How can a nanobody grip a surface where greasy and aromatic side chains lie among charged groups and exposed backbone? It must bury the nonpolar patches without stranding polar atoms away from water. The target here is a bacterial VOC family protein.

Target sequence: MHSKHDDGSSQWAVLLDPSGAAFGTIPIVPAEASPPSHGAAPPGPGDPVGRIAWVDLTVSDASATRDFYRRVVDWSVKNVEMEDGGESYADYAMLGESGNAAAGVCHARGVNQDLPPVWMIYLPVGDLAESLRRVQGEGGTVIKAVKGQDGEYGYAAVRDPVGAYLALMPG

Starting nanobody: QLQLVESGGGLVQAGGSMRLSCAASGSVSNNIMGWHRQAPGKQRELVAAIFFGVTAYDDSVKGRFTISRDNTKNTVYLQMNSLKVEDTAVYYCARLLGFYSTDADYWGQGTQVTVSS

Backbone model:
């Protein structure tokens, strides 16, 4: 699916990668077409609640998926060395033009085992345990939750009532 | 607000060892914690990260550096062995936004590590 301007150029597209994960593309927005930033400053450092903190894609063949996004969106790749049962492997930090990490592309193993093969956004919340109770009370499902020995959650993957996946983390 | 204070940096000869500490002002046991470094004229880069018992390392330090933590002291450590001149950098403790992220929402002020030949 995509949209076009009157001159036939694309405005946006929604695509599937080879593993079936959906993603969207838009043209680079010219600076003149962007509204100026003004007095409603973004929240300062140290309060990320209500923002997307991170995004990962977890798939069975992350090498192939890495190369797909490298070619399609012109990301660069940095290897991150991981372990699973004593076996070393690499996951991928996908870097934008400035060298910043834009997203992770990860194998479905080790720390990322049992995660769904979708682009997963990570949303910080003020009280993760309470948010998980609300997920269940509002008809969602907790797919995976990671706790420390003290009973504090580190993050959780959830599914909303219409089947969309997202992750929640402490803010 | 979470505050992070690094210590343990200094001058060391190549082949030597050094341990960095990062004291957090509160519990970080359920957070992704990491060490970044920035050499002169280079971008800040992830060195190592820890989330509960899971660790990750940049290729350049794997097998030489070990990240660990002591949750009873709210402290994260970086043990650096077999140090090389190219490890010379300012090392920053950080609370990461994602396990693979170059971004963090809290940074320490950094500690200098200088490796002489």
């Amino acid at each position: 699916m995509h949209s076009k301007h009157d001159d036939g150029s694309s405005q946006w597209a929604v695509l599937l990668d080879p593993s079936g994960a959906a993603f969207g593309t838009i043209p680079i927005v010219p600076a003149e077409a962007s509204p100026p930033s003004h007095g409603a400053a973004p929240p300062g450092p140290g309060d990320p609640v209500g923002r997307i903190a991170w995004v990962d894609l977890t798939v069975s063949d992350a090498s192939a998926t890495r190369d797909f996004y490298r070619r399609v969106v012109d990301w660069s790749v940095k290897n991150v060395e991981m372990e699973d049962g004593g076996e070393s492997y690499a996951d991928y930090a996908m870097l934008g033009e400035s060298g910043n990490a834009a997203a992770g592309v990860c194998h479905a193993r080790g720390v990322n085992q049992d995660l769904p093969p979708v682009w997963m956004i990570y949303l910080p919340v003020g009280d993760l345990a309470e948010s998980l109770r609300r997920v269940q009370g509002e008809g969602g499902t907790v797919i995976k939750a990671v706790k420390g020995q003290d009973g504090e959650y580190g993050y959780a993957a959830v599914r909303d009532p219409v089947g969309a996946y997202l992750a929640l983390m402490p803010g | 607000q979470l505050q992070l204070v690094e210590s343990g940096g200094g001058l060391v000869q190549a082949g030597g060892s050094m341990r960095l500490s990062c004291a957090a002002s509160g519990s970080v046991s359920n957070n992704i914690m990491g060490w970044h470094r920035q050499a002169p004229g280079k971008q800040r880069e992830l060195v190592a990260a820890i989330f509960f018992g899971v660790t990750a390392y940049d290729d350049s330090v794997k097998g030489r550096f070990t990240i660990s933590r002591d949750n009873t002291k709210n402290t994260v450590y970086l043990q650096m062995n077999s140090l090389k001149v190219e490890d010379t950098a300012v090392y920053y403790c950080a609370r990461l936004l994602g396990f693979y992220s170059t971004d963090a929402d809290y940074w320490g002020q950094g500690t200098q590590v200088t490796v002489s030949s």

Numbering runs sequentially along each chain, not by an antibody scheme. All structures, and all verdicts on whether binding strengthens, weakens or holds, are computed rather than measured. Each variant is built on the reference, the best design so far, and compared with it. Mutated residues are the binder's, and their contact partners are the target's.

What does p.Ser29Tyr/p.Leu97Tyr/p.Tyr106Asn do? In CDR1, Ser29 hydrogen-bonds to Asp150. In CDR3, Leu97 grazes Ala53, Trp54 and Met169, and Tyr106 hydrogen-bonds to the Gly46 backbone.

Prediction: The variant underperforms in silico. Tyr29 meets Gly148 and Gln149, and Tyr97 lies against Pro48, Ala53, Pro124 and Met169, but both hydrogen bonds disappear. The added packing apparently does not repay them.

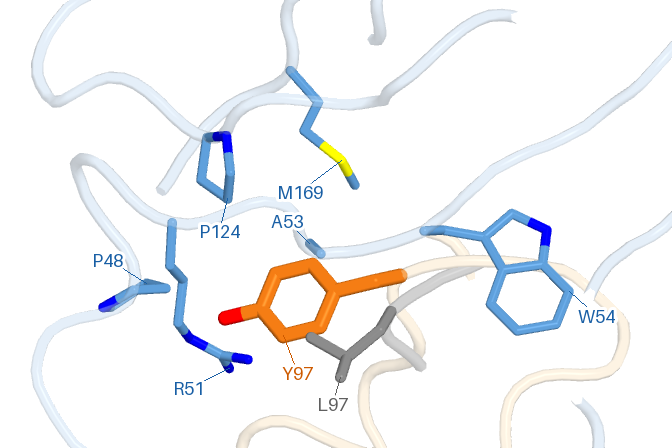
p.Leu97Tyr near Pro48, Ala53 and Met169, with the old side chain gray, the new orange and target residues blue. Throughout, dashed lines are the polar contacts of just the one model drawn; the text follows the consensus of the predictions, so the two can differ.

How does p.Phe51Pro/p.Arg95Tyr/p.Tyr100Arg fare? Phe51 in CDR2 covers Val146, Gly154 and Tyr155. In CDR3, Arg95 brushes Gly171, while Tyr100 sits among Asp56, Val80, Met82 and Cys106 and hydrogen-bonds to Asp91 and Asn112.

Prediction: A large predicted loss, with no reliable placement of the binder. Removing two packed rings is a plausible cause.

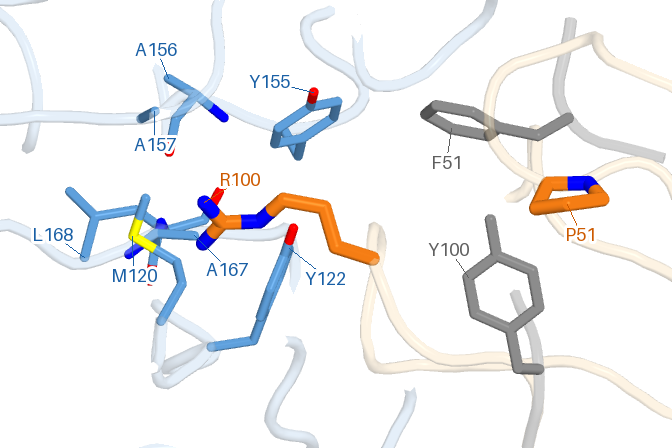
p.Tyr100Arg and p.Phe51Pro overlaid on the reference pose, with target Tyr122 and Tyr155.

What follows from p.Asn31Tyr/p.Phe51Trp/p.Tyr100Leu? It replaces the same two rings, along with CDR1's Asn31, which only skims Pro170.

Prediction: The modelled interface deteriorates. Tyr31 rests on Pro170 and Trp51 on Val111 and Tyr155, but Leu100 keeps only Val80 and Asp91, suggesting an underfilled pocket.

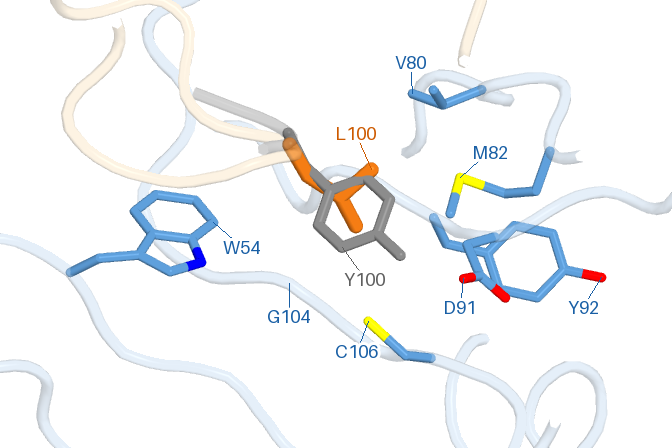
p.Tyr100Leu among target Val80, Met82 and Asp91.

What about p.Tyr57Phe/p.Tyr100Phe/p.Tyr106Val? Tyr57 in CDR2 pairs backbone to backbone with Glu81, Tyr100 occupies the Val80 pocket, and Tyr106 bonds to Gly46.

Prediction: This variant is far inferior by the score, and its pose is uncertain. Three hydroxyls go at once, so no single mutation can be blamed.

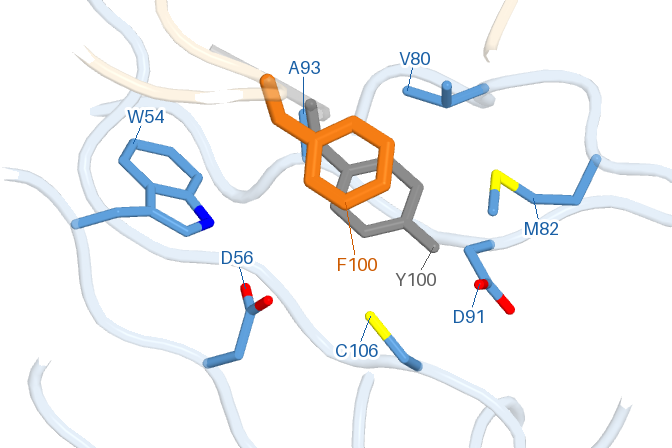
p.Tyr100Phe with target Asp56, Met82 and Asp91.

Does p.Phe52Ser/p.Tyr100Ile/p.Tyr106Leu help or hurt? Besides those two CDR3 tyrosines, it changes CDR2's Phe52, which lies across Val146, Lys147, Gly148 and Gly154.

Prediction: It is predicted to destabilize the complex. The binder shifts, and Ile100 meets Trp54, Val80, Ala93 and Gly104. Ser52 and Leu106 find no lasting partners, which probably contributes.

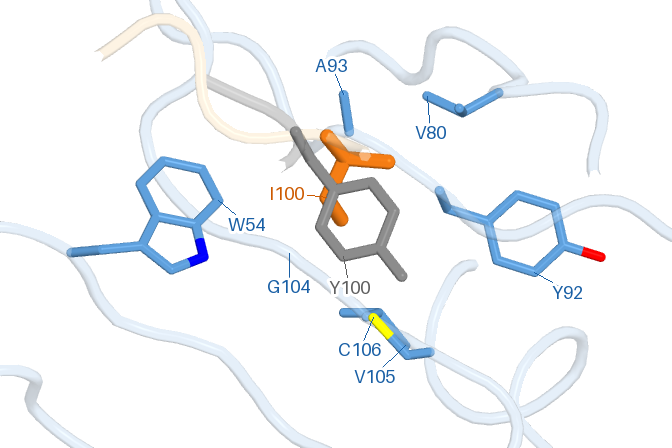
p.Tyr100Ile beside target Trp54, Val80 and Ala93.

How does p.Leu97Phe/p.Tyr100Lys/p.Ser101Ile compare? Leu97 is loosely engaged, Tyr100 fills its pocket, and Ser101 leans on Trp54.

Prediction: It underperforms badly in silico, with no dependable pose. Burying lysine's charge in a largely nonpolar pocket may be costly.

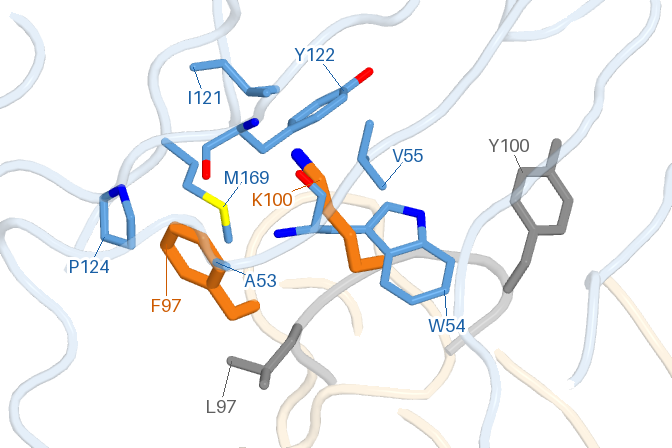
p.Tyr100Lys and p.Leu97Phe overlaid on the reference pose, with target Ala53, Trp54 and Met169.

What happens with p.Asn31Tyr/p.Phe51Trp/p.Leu97Arg? Asn31 and Leu97 make only glancing contacts, whereas Phe51 covers Val146, Gly154 and Tyr155.

Prediction: A predicted gain, and this variant becomes the reference. Tyr31 lies on Pro170 and Gly171, hydrogen-bonding to the latter's backbone, and Trp51 adds Val111 to the old contacts. Arg97 approaches the like-charged Arg51, which explains no benefit. The larger rings probably help; their earlier pairing with p.Tyr100Leu may have masked this.

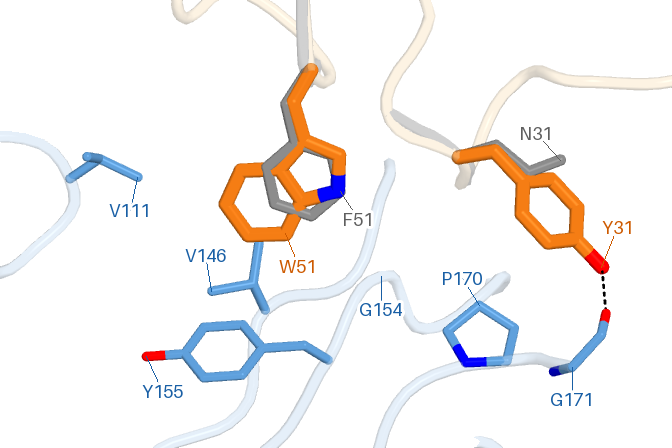
p.Phe51Trp and p.Asn31Tyr with target Val111, Tyr155, Pro170 and Gly171.

Where does p.Tyr31Gln/p.Trp51Tyr/p.Phe99Ile lead? It exchanges both new rings, plus CDR3's Phe99, which touches Met82.

Prediction: The modelled interface deteriorates sharply. Ile99 retains Met82, but Gln31 hardly reaches Pro170, and Tyr51 misses Val111 and Val146. Reduced coverage is the likely cost.

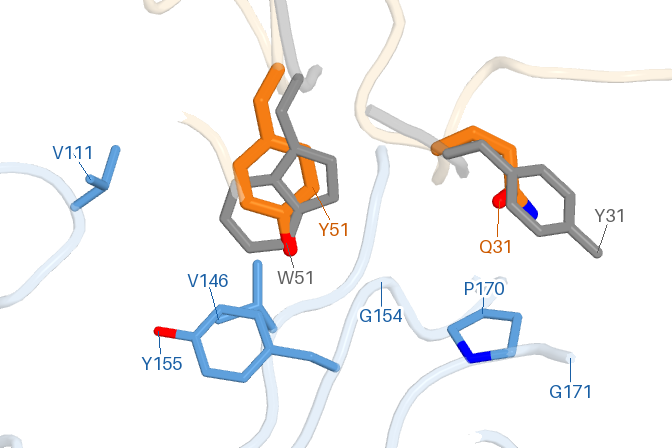
p.Trp51Tyr and p.Tyr31Gln with target Val111, Val146 and Pro170.

What is the effect of p.Asn30Phe/p.Arg97Glu/p.Tyr100Phe? Asn30 in CDR1 touches Glu152 and hydrogen-bonds to the Tyr153 backbone, Arg97 neighbours Arg51, and Tyr100 bonds to Asp91.

Prediction: The predicted loss is large, and no trustworthy pose emerges. Glutamate might be expected to suit target Arg51, but any such benefit is outweighed, perhaps by losing Asn30.

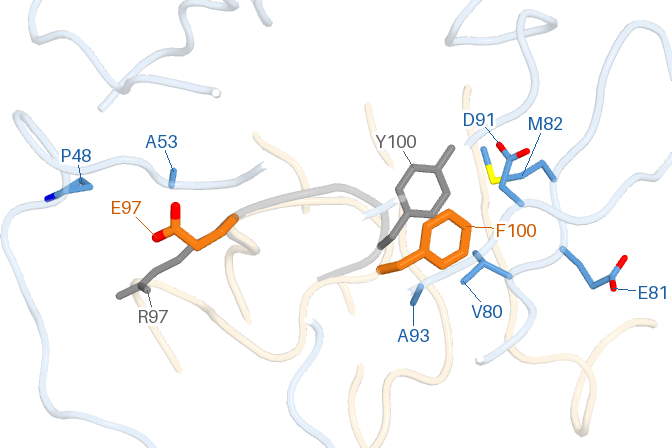
p.Tyr100Phe and p.Arg97Glu overlaid on the reference pose, with target Pro48, Val80 and Asp91.

And p.Asn30Gly/p.Arg95Ile/p.Tyr106Val? Asn30 bonds to Tyr153, Arg95 skims Pro48 and Gly171, and Tyr106 now just brushes Pro45.

Prediction: It is far inferior by the score and cannot be placed with confidence. Glycine may loosen CDR1 while removing a polar anchor.

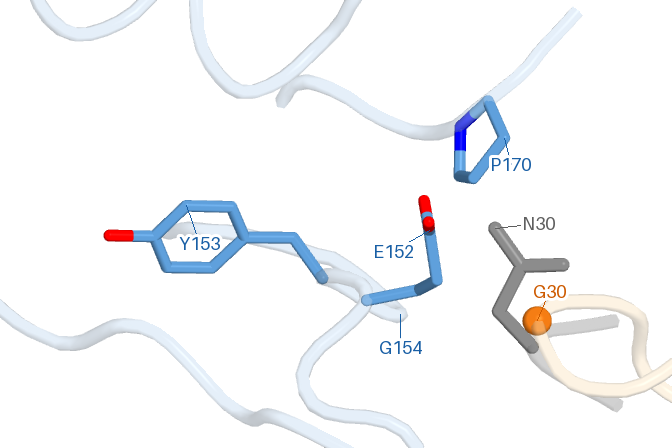
p.Asn30Gly near target Glu152, Tyr153 and Gly154.

How does p.Tyr31Glu/p.Phe52Asn/p.Thr102Arg perform? Tyr31 covers Pro170 and Gly171, and Phe52 covers Val146, Gly148 and Gly154. CDR3's Thr102 nestles against Ala101, hydrogen-bonding to its backbone.

Prediction: It is predicted to destabilize the complex greatly, leaving the pose unresolved. Trading rings for polar groups plausibly sacrifices nonpolar burial.

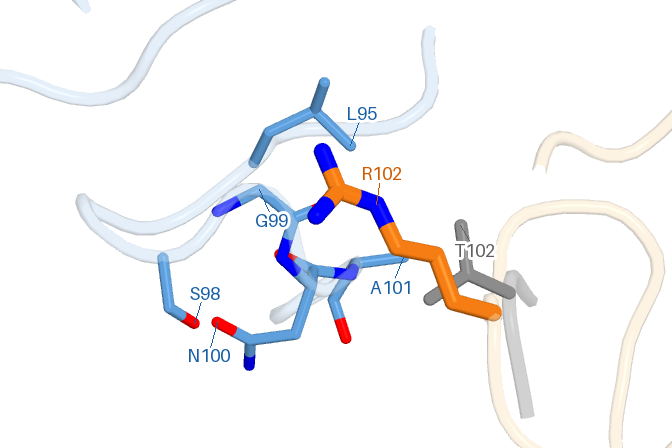
p.Thr102Arg overlaid on the reference pose, near target Asn100 and Ala101.

What comes of p.Val28Ile/p.Phe52Leu/p.Tyr100Phe? Val28 in CDR1 has no stable partner, Phe52 covers the Val146 patch, and Tyr100 bonds to Asp91 within its pocket.

Prediction: It outperforms the reference in silico and replaces it. Phe100 gives up the hydrogen bond and Asp56 but keeps the rest of the pocket and adds Tyr92. Leu52 retains Val146 and Gly154, Ile28 stays unengaged, and binder Asn30 switches its hydrogen bonding to Asp150 and the Glu152 backbone. Credit cannot be divided, but the hydroxyl appears dispensable, so earlier losses involving p.Tyr100Phe probably reflect its companions.

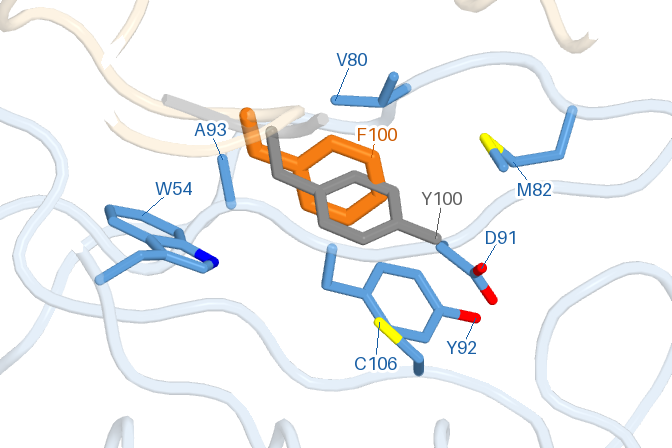
p.Tyr100Phe among target Trp54, Val80, Met82 and Tyr92.

What does p.Tyr57Met/p.Asp58Glu/p.Thr102Asn change? Tyr57 pairs with Glu81, neighbouring Asp58 forms a salt bridge with Lys78, and Thr102 contacts target Asn100 and Ala101.

Prediction: A large predicted loss results. Met57 and Asn102 preserve their hydrogen bonds to the target backbone, but Glu58 touches Lys78 without bridging, and threonine's packing vanishes. Side-chain length and shape seem to matter here.

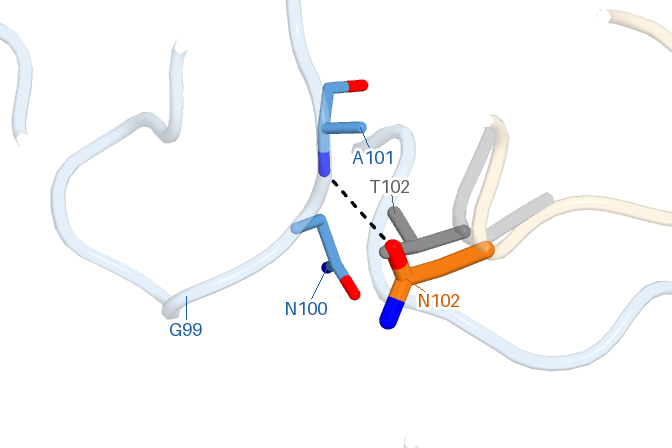
p.Thr102Asn beside target Gly99, Asn100 and Ala101.

How does p.Tyr31Asn/p.Arg97Phe/p.Tyr106Ile rank? Tyr31 bonds to Gly171, Arg97 touches Ala53 near Arg51, and Tyr106 again bonds to Gly46.

Prediction: It underperforms by a wide margin in silico. Phe97 keeps Ala53 without the charge repulsion, but Asn31 and Ile106 disengage, which likely outweighs that relief.

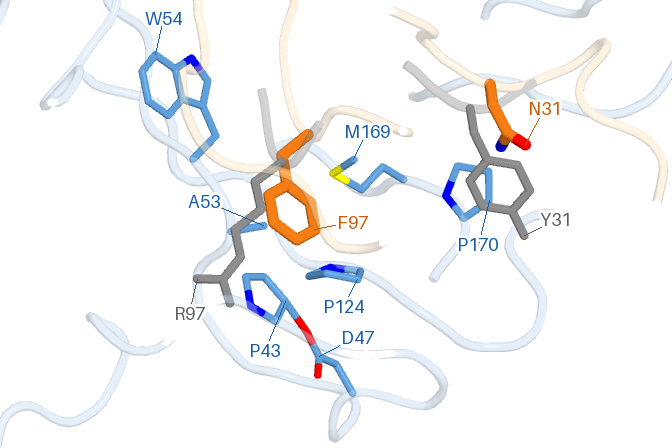
p.Arg97Phe and p.Tyr31Asn with target Ala53, Met169 and Pro170.

What of p.Tyr31Lys/p.Arg95Ser/p.Thr102Ile? Tyr31 lies on Pro170 and Gly171, Arg95 makes only faint contact, and Thr102 bonds to Ala101.

Prediction: The modelled interface deteriorates severely. Lys31 bonds to Gly171 without packing, Ile102 touches target Asn100 without bonding, and Ser95 is unpartnered. Binder Asn30 also loses its hydrogen bonds. Positions 31 and 102 may each need packing and bonding together.

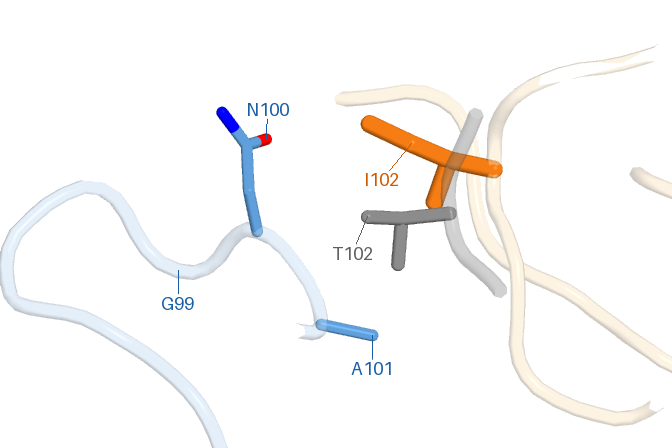
p.Thr102Ile near target Gly99, Asn100 and Ala101.

Which way does p.Asn30Tyr/p.Tyr57Ser/p.Phe100Lys go? Asn30 bonds to Asp150 and Glu152, Tyr57 pairs with Glu81, and Phe100 fills the pocket.

Prediction: It is far inferior by the score, with no convincing pose. As before, losing Asn30 or putting charge in the pocket could be responsible.

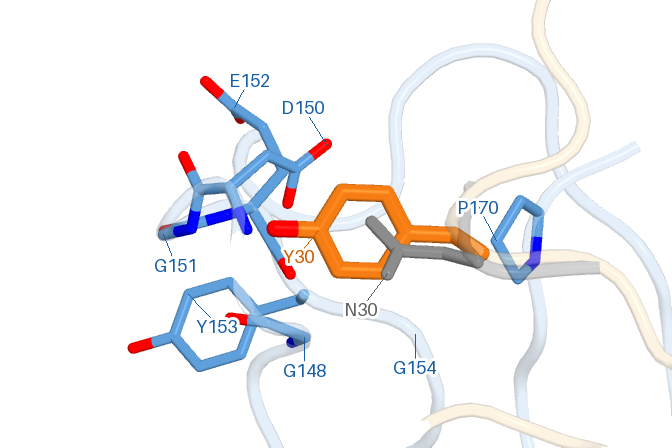
p.Asn30Tyr overlaid on the reference pose, near target Asp150 and Glu152.

What results from p.Asp58Gln/p.Arg95Trp/p.Thr102Tyr? Asp58 bridges to Lys78, Arg95 grazes Pro48 and Gly171, and Thr102 fits against target Asn100 and Ala101.

Prediction: It is predicted to destabilize the complex strongly, and the binder's position is unclear. Glutamine cannot form the salt bridge, and the bulky rings may crowd CDR3.

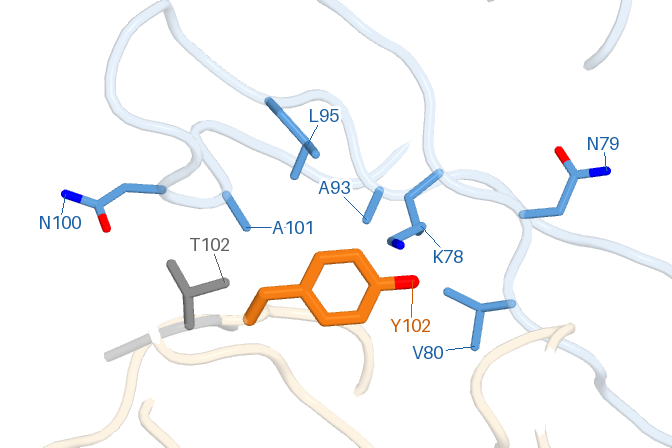
p.Thr102Tyr overlaid on the reference pose, with target Leu95, Asn100 and Ala101.

The best design carries p.Val28Ile/p.Asn31Tyr/p.Phe51Trp/p.Phe52Leu/p.Leu97Arg/p.Tyr100Phe. It far outperforms the starting nanobody in silico, and its interface is modelled with confidence.

Final sequence: QLQLVESGGGLVQAGGSMRLSCAASGSISNYIMGWHRQAPGKQRELVAAIWLGVTAYDDSVKGRFTISRDNTKNTVYLQMNSLKVEDTAVYYCARLRGFFSTDADYWGQGTQVTVSS

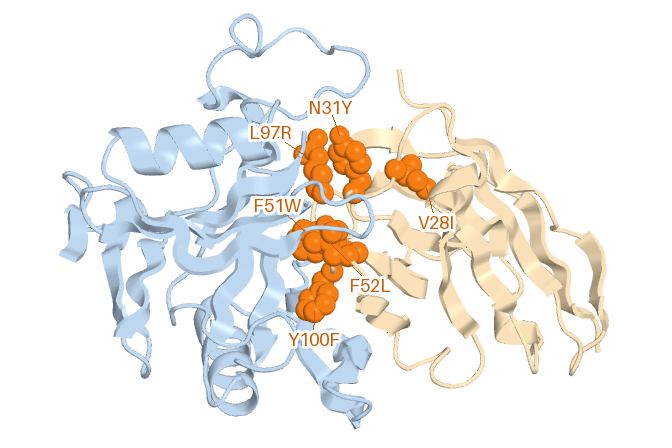
The final complex, with the target pale blue, the binder pale orange and mutated side chains as orange spheres.

The predictions favor an aromatic ring at binder position 100, in the target pocket lined by Trp54, Val80, Met82 and Cys106; phenylalanine suffices. They also favor Tyr31 against target Pro170 and Gly171, Trp51 against Tyr155, and a nonpolar residue at 52 over Val146.

Around these, the preferred designs keep the binder's polar anchors: Asn30 at the target's Asp150 loop, Asp58 opposite Lys78, Thr102 at Ala101, Tyr106 near Gly46, and backbone pairing between position 57 and Glu81. Binder Ile28 and Arg97 are carried along without separate evidence of benefit.

Because mutations always come in groups, the cautions are inferences: avoid charged or aliphatic residues at binder position 100, small polar ones at 52, losing the ring at 31, and replacing the anchors, even with close chemical relatives.